Researcher: The target is a bacterial methionyl-tRNA formyltransferase: MGSIIIATSQPRNRYLASTISERLASDVRLITRKEELSKELLRELCPDWIFLPHWSYIVPPEIYENFRTVVFHMTDLPFGRGGSPLQNLIVRGFETTQLSAIQCQEGLDTGPIYLKEPLELSGSAEDILRRAARIIEEMIVRIVRESPVPVPQEGEIVEFRRRKPEDSELTGATFPDLKSVYNFIRMLDGEGYPPAFLRLGSFRMEFGNAEMQEGEIRASVRIRRDD

The starting binder is a nanobody: QVQLVESGGGLVQAGGSLRLSCVVSGSDFDKSVKGWYRQAPGKQRELVAAISSSGRTYYVDSVKGRFTISKDNAKKTVYLQMNSLKPEDTADYFCNLRSWRKLGEQVWGQGTQVTVSS

Modelled complex:
Amino acid sequence: MGSIIIATSQPRNRYLASTISERLASDVRLITRKEELSKELLRELCPDWIFLPHWSYIVPPEIYENFRTVVFHMTDLPFGRGGSPLQNLIVRGFETTQLSAIQCQEGLDTGPIYLKEPLELSGSAEDILRRAARIIEEMIVRIVRESPVPVPQEGEIVEFRRRKPEDSELTGATFPDLKSVYNFIRMLDGEGYPPAFLRLGSFRMEFGNAEMQEGEIRASVRIRRDD
Amino acid sequence: QVQLVESGGGLVQAGGSLRLSCVVSGSDFDKSVKGWYRQAPGKQRELVAAISSSGRTYYVDSVKGRFTISKDNAKKTVYLQMNSLKPEDTADYFCNLRSWRKLGEQVWGQGTQVTVSS
Repeated sequence: MGSIIIATSQPRNRYLASTISERLASDVRLITRKEELSKELLRELCPDWIFLPHWSYIVPPEIYENFRTVVFHMTDLPFGRGGSPLQNLIVRGFETTQLSAIQCQEGLDTGPIYLKEPLELSGSAEDILRRAARIIEEMIVRIVRESPVPVPQEGEIVEFRRRKPEDSELTGATFPDLKSVYNFIRMLDGEGYPPAFLRLGSFRMEFGNAEMQEGEIRASVRIRRDD
Repeated sequence: QVQLVESGGGLVQAGGSLRLSCVVSGSDFDKSVKGWYRQAPGKQRELVAAISSSGRTYYVDSVKGRFTISKDNAKKTVYLQMNSLKPEDTADYFCNLRSWRKLGEQVWGQGTQVTVSS
């Protein structure tokens, strides 16, 4: 019987706390806000593991140096260190990636690797992130049961640049083919991402639910006042 | 009612060793987080070491490598082995149990004095 903290910034991952508790017969505590993950709480609880699926905040050294702290990144590390990994992969034409579970340490996405598992990049960002959550669930179970020794990253380092909300404007991008338009819309089609958009005077057209057919894309659009 | 009784304190020369014991009665020892805290005169009580129900340990930097926390579930006892003692380790040492599920629920022992002479 172990004790586990799951800290996540994304509501889609909150189910992991109850599911992991049941599957591992373990005490699991869910953390969803930055201020909840504190050295004071962790010293009082003394958790066996801290898992941080899609945690949006920097983990301070007093946490990752004293507790086994695992983060998840949607690239074949050391390739693709940095922000906006999903979007950076899709614009590069990737159809699959590796989801890496790593030990948190100093430096962005630099820690030794517990596990890598393949992840299909088909569908919308929301589809992909839900698929990733299921893989993360299995990775957590396996890491807790097997306690693998993490292995240092090896290979060529490639760093990704973090995207900004204005990067979602379609007119700011280049589209060599119809598939690139499809990829741009779908990679931003998920809770928490600024959707792909065009400006229409004082309004904006936001695109989602893109489906690619030969010679055309069908998508839904929401028109909102721009502000 | 839960009671924690510490023992093993005393006077020791710098560089020496002591082993503290804390016997627990009237609680669910197995499910609790066990800790040792200390309080020097005029200072706040501070965590020294903790051990989880599964045996995972935590140490503050000032004692890392010198102190070892351990437990014996059958005897409902938690230990603190203190090696390479320094005068700054002089304090009252307190045993503590904490509930994993309900923060703020904790029980303290009466304490045992450790004095390290130079």

Where does it sit?

Modeller: All structures and binding outcomes here are computed predictions, not measurements. With each chain numbered sequentially, the site covers the target's helical R43, E44, L45 and N66, strand residues S3 to I5 and D27 to R29, and loop residues C46 to D48, F67 and R68. The nanobody's CDR2 lies by target C46, D48 and N66 to R68, while CDR3 reaches across target E44 and L45 to the strands.

Researcher: Does Y58R, in CDR2, strengthen or weaken the complex?

Modeller: It is predicted to weaken it. In the parent, meaning the best design so far, Y58 hydrogen-bonds to target R43 and rests against R43, N66 and F67. The mutant has no reliable pose. Arginine removes the ring and would put a positive charge near target R43, and either could be costly.

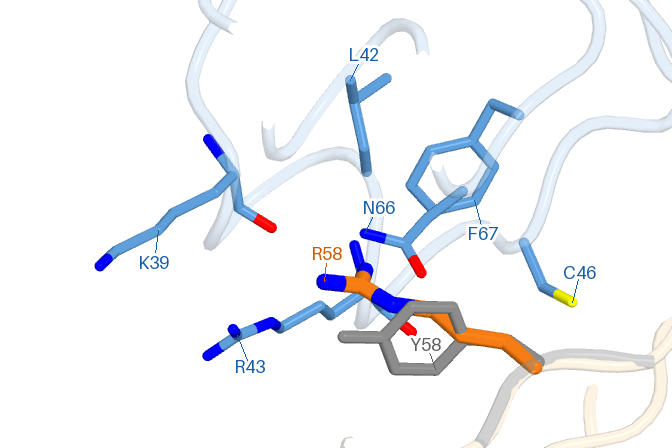
Y58R overlaid on the parent's pose, with the old side chain gray, the new one orange, and target residues including R43, N66 and F67 blue. Each close-up shows one of several predicted models, with close polar atoms joined by dashes; only those that persist from model to model count as bonds in the text.

Researcher: How do S54E and L103P together affect the favourability of binding?

Modeller: Predicted favourability goes down. In CDR2, S54 hydrogen-bonds to target D48, and in CDR3, L103 lies against target R29 and L45. The mutant cannot be placed with confidence. Glutamate may repel the aspartate and proline may distort the loop, but their effects cannot be separated.

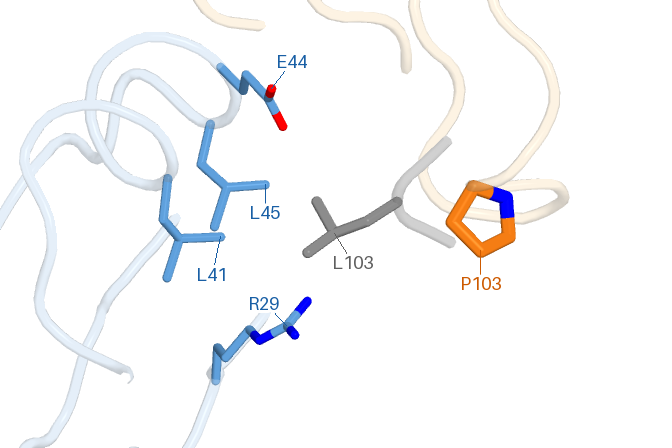
L103P overlaid on the parent's pose, with target R29, L41, E44 and L45.

Researcher: Would one anticipate the R98Y mutant binding less well than the parent?

Modeller: Yes, weaker binding is anticipated. R98, in CDR3, leans on target E44 and forms a salt bridge with it. No dependable pose emerges with tyrosine, which suggests that a flexible, positive side chain suits this acidic neighbour better than a neutral ring.

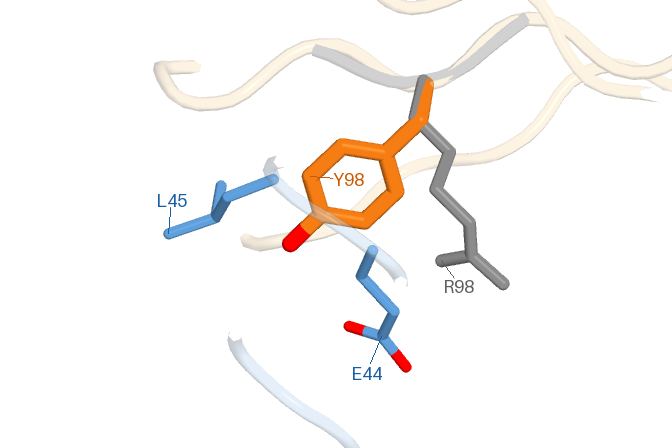
R98Y overlaid on the parent's pose, beside target E44 and L45.

Researcher: What would you expect Y58F with W100G to do to binding strength, if anything?

Modeller: Probably weaken it, according to the prediction. Phenylalanine lacks the hydroxyl that Y58 can offer target R43, and glycine removes the CDR3 ring covering target S3, D27, L45 and P47. The mutant's placement is uncertain, and neither mutation can be blamed alone.

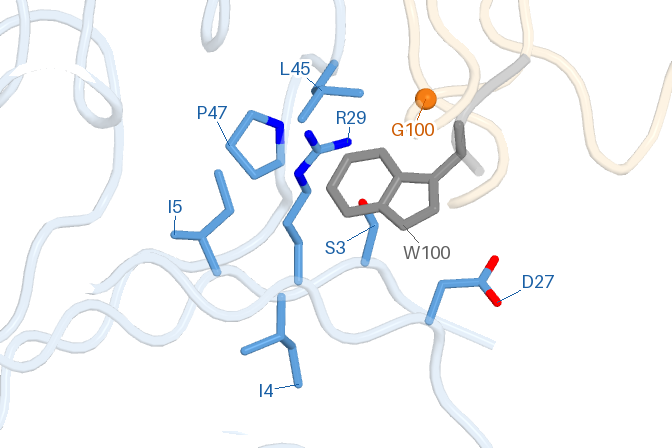
W100G overlaid on the parent's pose, near target S3, D27, L45 and P47.

Researcher: Is Y58W harmful or helpful to the complex?

Modeller: Harmful, as modelled. Tryptophan is aromatic too, yet it yields no trustworthy pose. The space that tyrosine occupies among target R43, N66 and F67 may not accommodate a double ring.

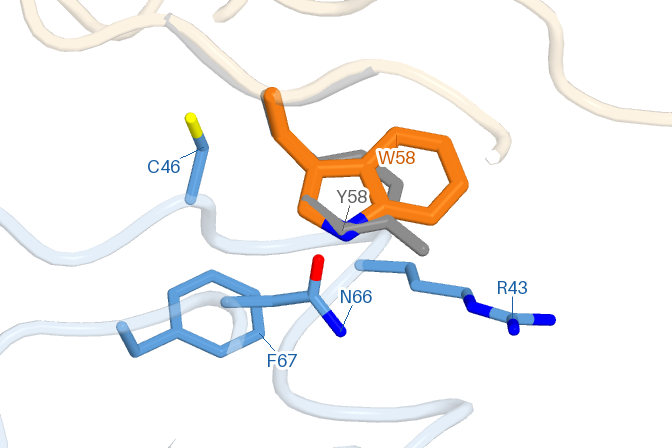
Y58W overlaid on the parent's pose, with target R43, C46, N66 and F67.

Researcher: Does R56L make the complex stronger or weaker?

Modeller: Weaker, in the prediction. R56, in CDR2, contacts target D48 and R68, bringing two positive charges close together. Leucine removes that repulsion but gives no convincing pose, so dropping the charge is apparently not enough. It may be too short to replace arginine's contacts.

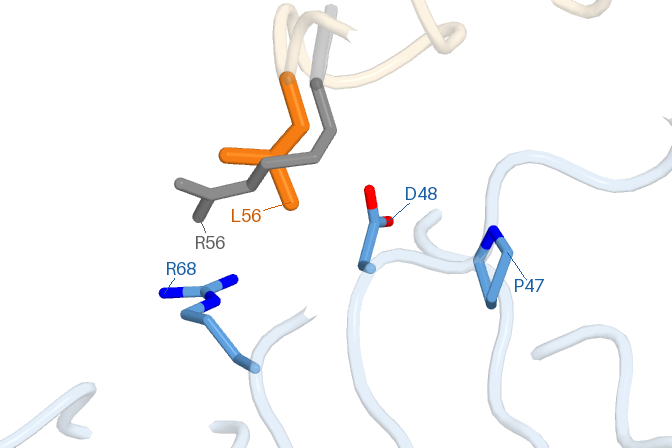
R56L with target P47, D48 and R68.

Researcher: What happens to the favourability of binding with R101T?

Modeller: It is computed to fall. R101, in CDR3, forms a salt bridge with target D27, and the mutant has no well-defined position. A short, branched threonine plausibly gives up that pairing without supplying anything in return.

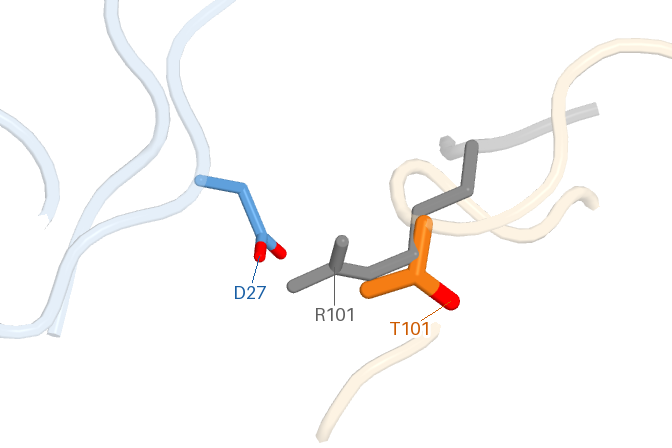
R101T beside target D27.

Researcher: Should we anticipate poorer binding from S54H than from the parent?

Modeller: Yes, poorer binding is expected, so the starting design remains the parent. Serine's hydrogen bond to target D48 is at stake, and the histidine mutant has no reliable pose. Together with the glutamate mutant, this suggests that a small hydroxyl side chain fits here.

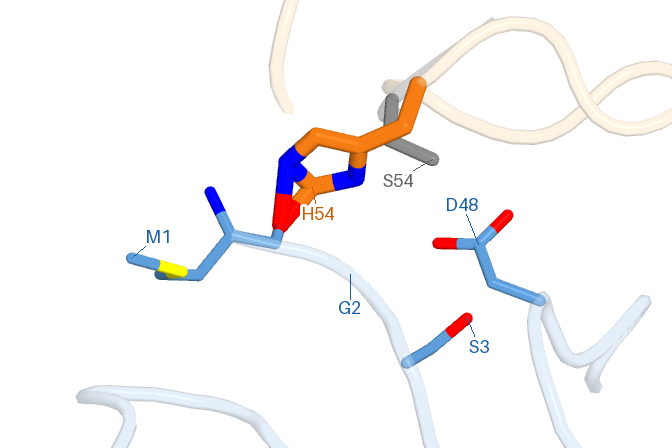
S54H with target M1, G2, S3 and D48.

Researcher: What do you expect W100F to do to the strength of binding?

Modeller: I expect it to strengthen binding, and this mutant becomes the parent. Phenylalanine keeps the contacts with target S3, D27, L45 and P47, adds I4, I5, V28 and R29, and makes a backbone hydrogen bond to R29. The smaller ring seems to settle more closely against the strands. Elsewhere, binder L47 gains contact with target E44, while binder S52 loses its hydrogen bond to target D48.

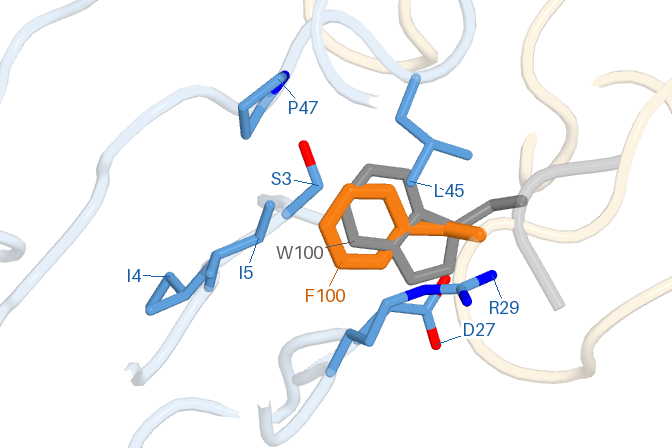
W100F among target S3, I4, I5, D27, R29, L45 and P47.

Researcher: Does S52E help or harm the complex?

Modeller: It is predicted to harm it greatly. The parent's S52, in CDR2, sits against target C46, and with glutamate no credible pose is found. The longer, acidic side chain may crowd that loop and repel target D48.

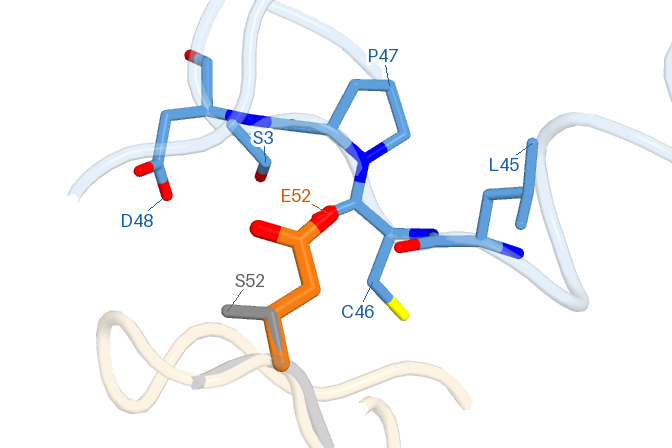
S52E overlaid on the parent's pose, near target C46, P47 and D48.

Researcher: Does F100M strengthen or weaken the complex?

Modeller: It weakens the modelled complex severely. F100 spans the target's strands, L45 and P47, whereas the methionine mutant cannot be reliably placed. Hydrophobicity alone seems insufficient, and a flat, rigid ring probably matters.

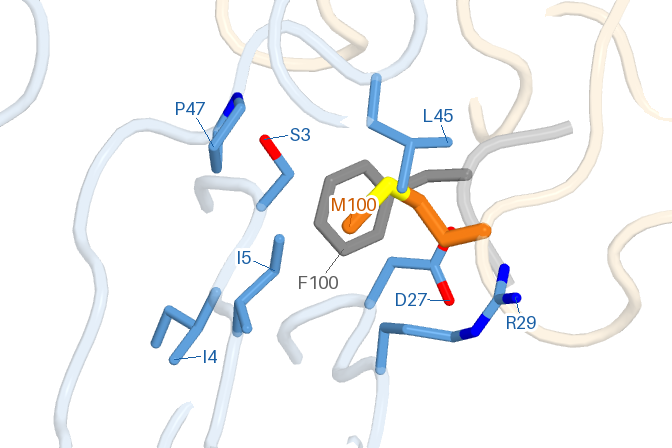
F100M among target S3, I4, I5, D27, R29, L45 and P47.

Researcher: How is the favourability of binding affected by R56W?

Modeller: Predicted favourability rises sharply, making this the new parent. Arginine lies against target D48, close to the like charge of R68. Tryptophan instead rests on target F67 and R68 and hydrogen-bonds to the backbone of N66. Since leucine also removes the charge and fares poorly, albeit in an earlier parent, the broad ring and its hydrogen bond are the likelier explanation.

Binder A50 also gains contact with target C46, and binder S52 and K64 form hydrogen bonds to target D48 and N66 respectively. In exchange, target E44 loses its contact with binder L47 and its salt bridge with binder R98, and target I4 loses touch with binder F100.

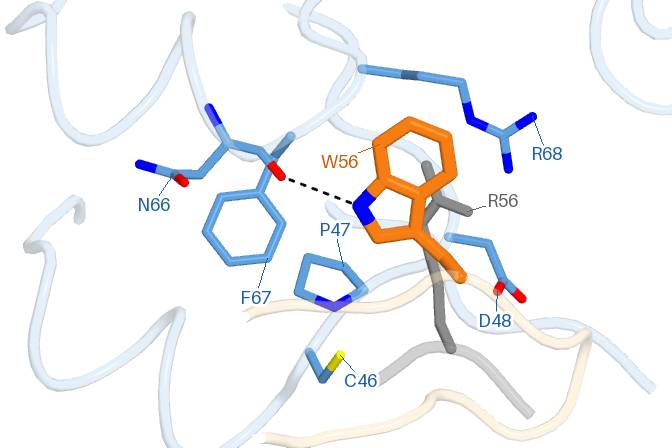
R56W with target D48, N66, F67 and R68.

Researcher: Would one anticipate G55W with R101L binding less well than the parent?

Modeller: No, better binding is anticipated, and both mutations carry forward. Position 55, in CDR2, only grazes target D48 as either glycine or tryptophan. L101 gives up the salt bridge to target D27 but still lies against it and keeps a backbone hydrogen bond to target R29. Leucine may offer packing that threonine cannot, although the parents differ and neither mutation is tested alone.

Meanwhile, binder F100 gains contact with target I4 and I5. Binder R98 trades hydrogen bonds to the backbone of target R43 and E44 for its salt bridge with E44, and binder L103 loses contact with that glutamate.

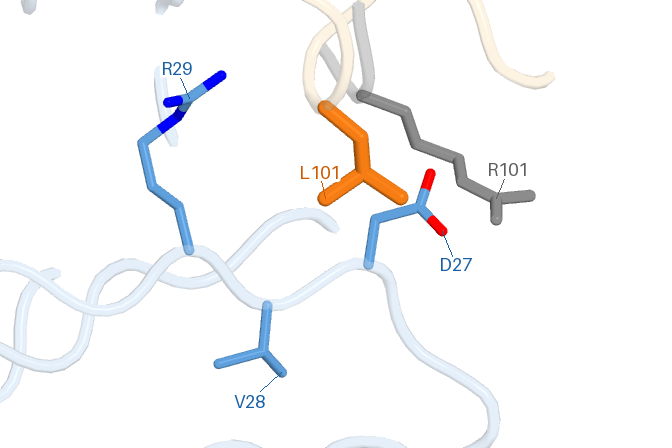
R101L beside target D27, V28 and R29.

Researcher: What, if anything, would you expect S32Y to do to binding strength?

Modeller: Probably nothing, as the prediction is about level, so the parent stays. Neither residue at this CDR1 position keeps steady contact with the target. Binder Y58 loses its hydrogen bond to target R43, and binder F100 its contact with target V28, at no evident cost.

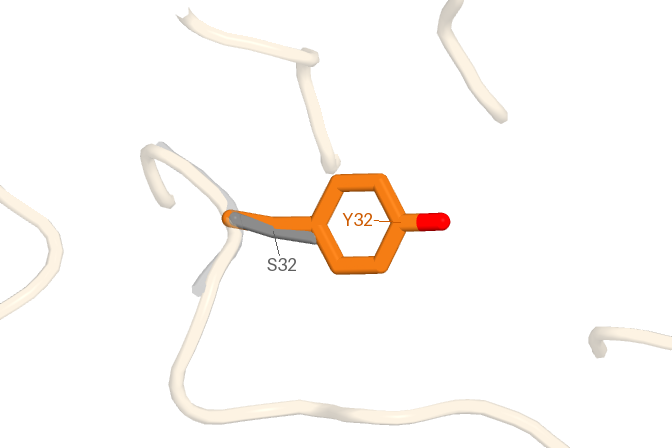
S32Y, with no target residue close enough to be drawn.

Researcher: Is F100A harmful or helpful to the complex?

Modeller: Very harmful, by the prediction. The ring's broad packing shrinks to glancing contact with target S3, D27, R29 and L45. Binder V33 also loses target L45, and binder L101 its backbone hydrogen bond to target R29. Binder L103 and the backbone of G104 pick up target E44, but that apparently cannot make up for the missing ring.

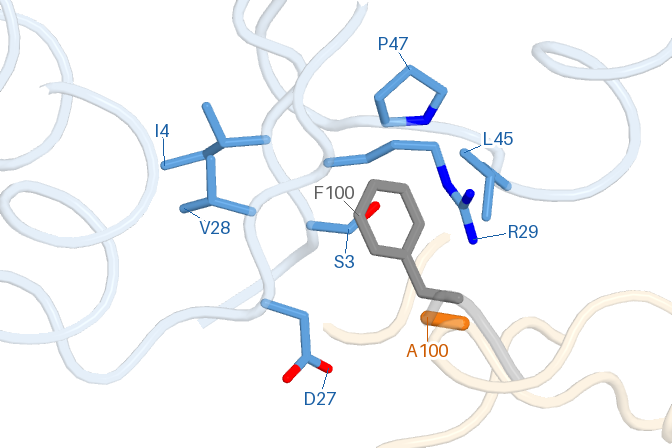
F100A among target S3, D27, R29, L45 and P47.

Researcher: Does S99D strengthen or weaken the complex?

Modeller: It is predicted to do neither, and the parent is kept. Serine and aspartate at this CDR3 position both merely brush target L45, so the added charge seems to have little to act on.

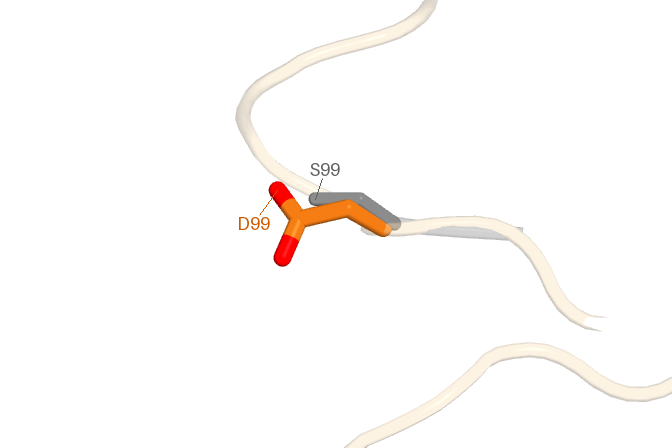
S99D, with no target residue near enough to be drawn.

Researcher: Which design is best overall?

Modeller: The one carrying G55W, R56W, F100 in place of W100, and R101L. It has a confidently modelled interface and is predicted to bind far better than the start. Its sequence is: QVQLVESGGGLVQAGGSLRLSCVVSGSDFDKSVKGWYRQAPGKQRELVAAISSSWWTYYVDSVKGRFTISKDNAKKTVYLQMNSLKPEDTADYFCNLRSFLKLGEQVWGQGTQVTVSS

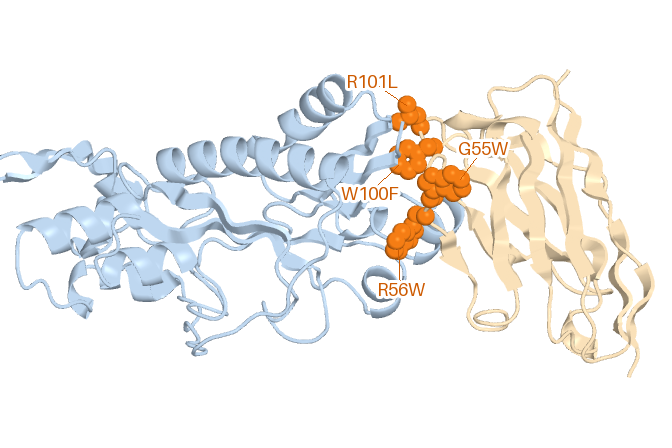
The whole final complex, with the target pale blue, the binder pale orange, and side chains that differ from the start as orange spheres.

Researcher: What does this target want from a binder?

Modeller: The predictions favour two aromatic anchors. Binder position 100 wants phenylalanine against the target's strands, L45 and P47; tryptophan does less well, and methionine or alanine far worse. Position 56 wants tryptophan, lying on target F67 and R68 and bonding to the backbone of N66.

Around them, the predictions favour tyrosine at binder 58, small serines at 52 and 54 near target D48, and arginine at 98 opposite target E44. Position 101 need not be charged, since leucine serves there, at least alongside W55. Positions 32 and 99 tolerate the mutations tried without benefit. Avoid acidic or bulky replacements at 52 and 54, arginine or tryptophan at 58, leucine at 56, tyrosine at 98 and threonine at 101.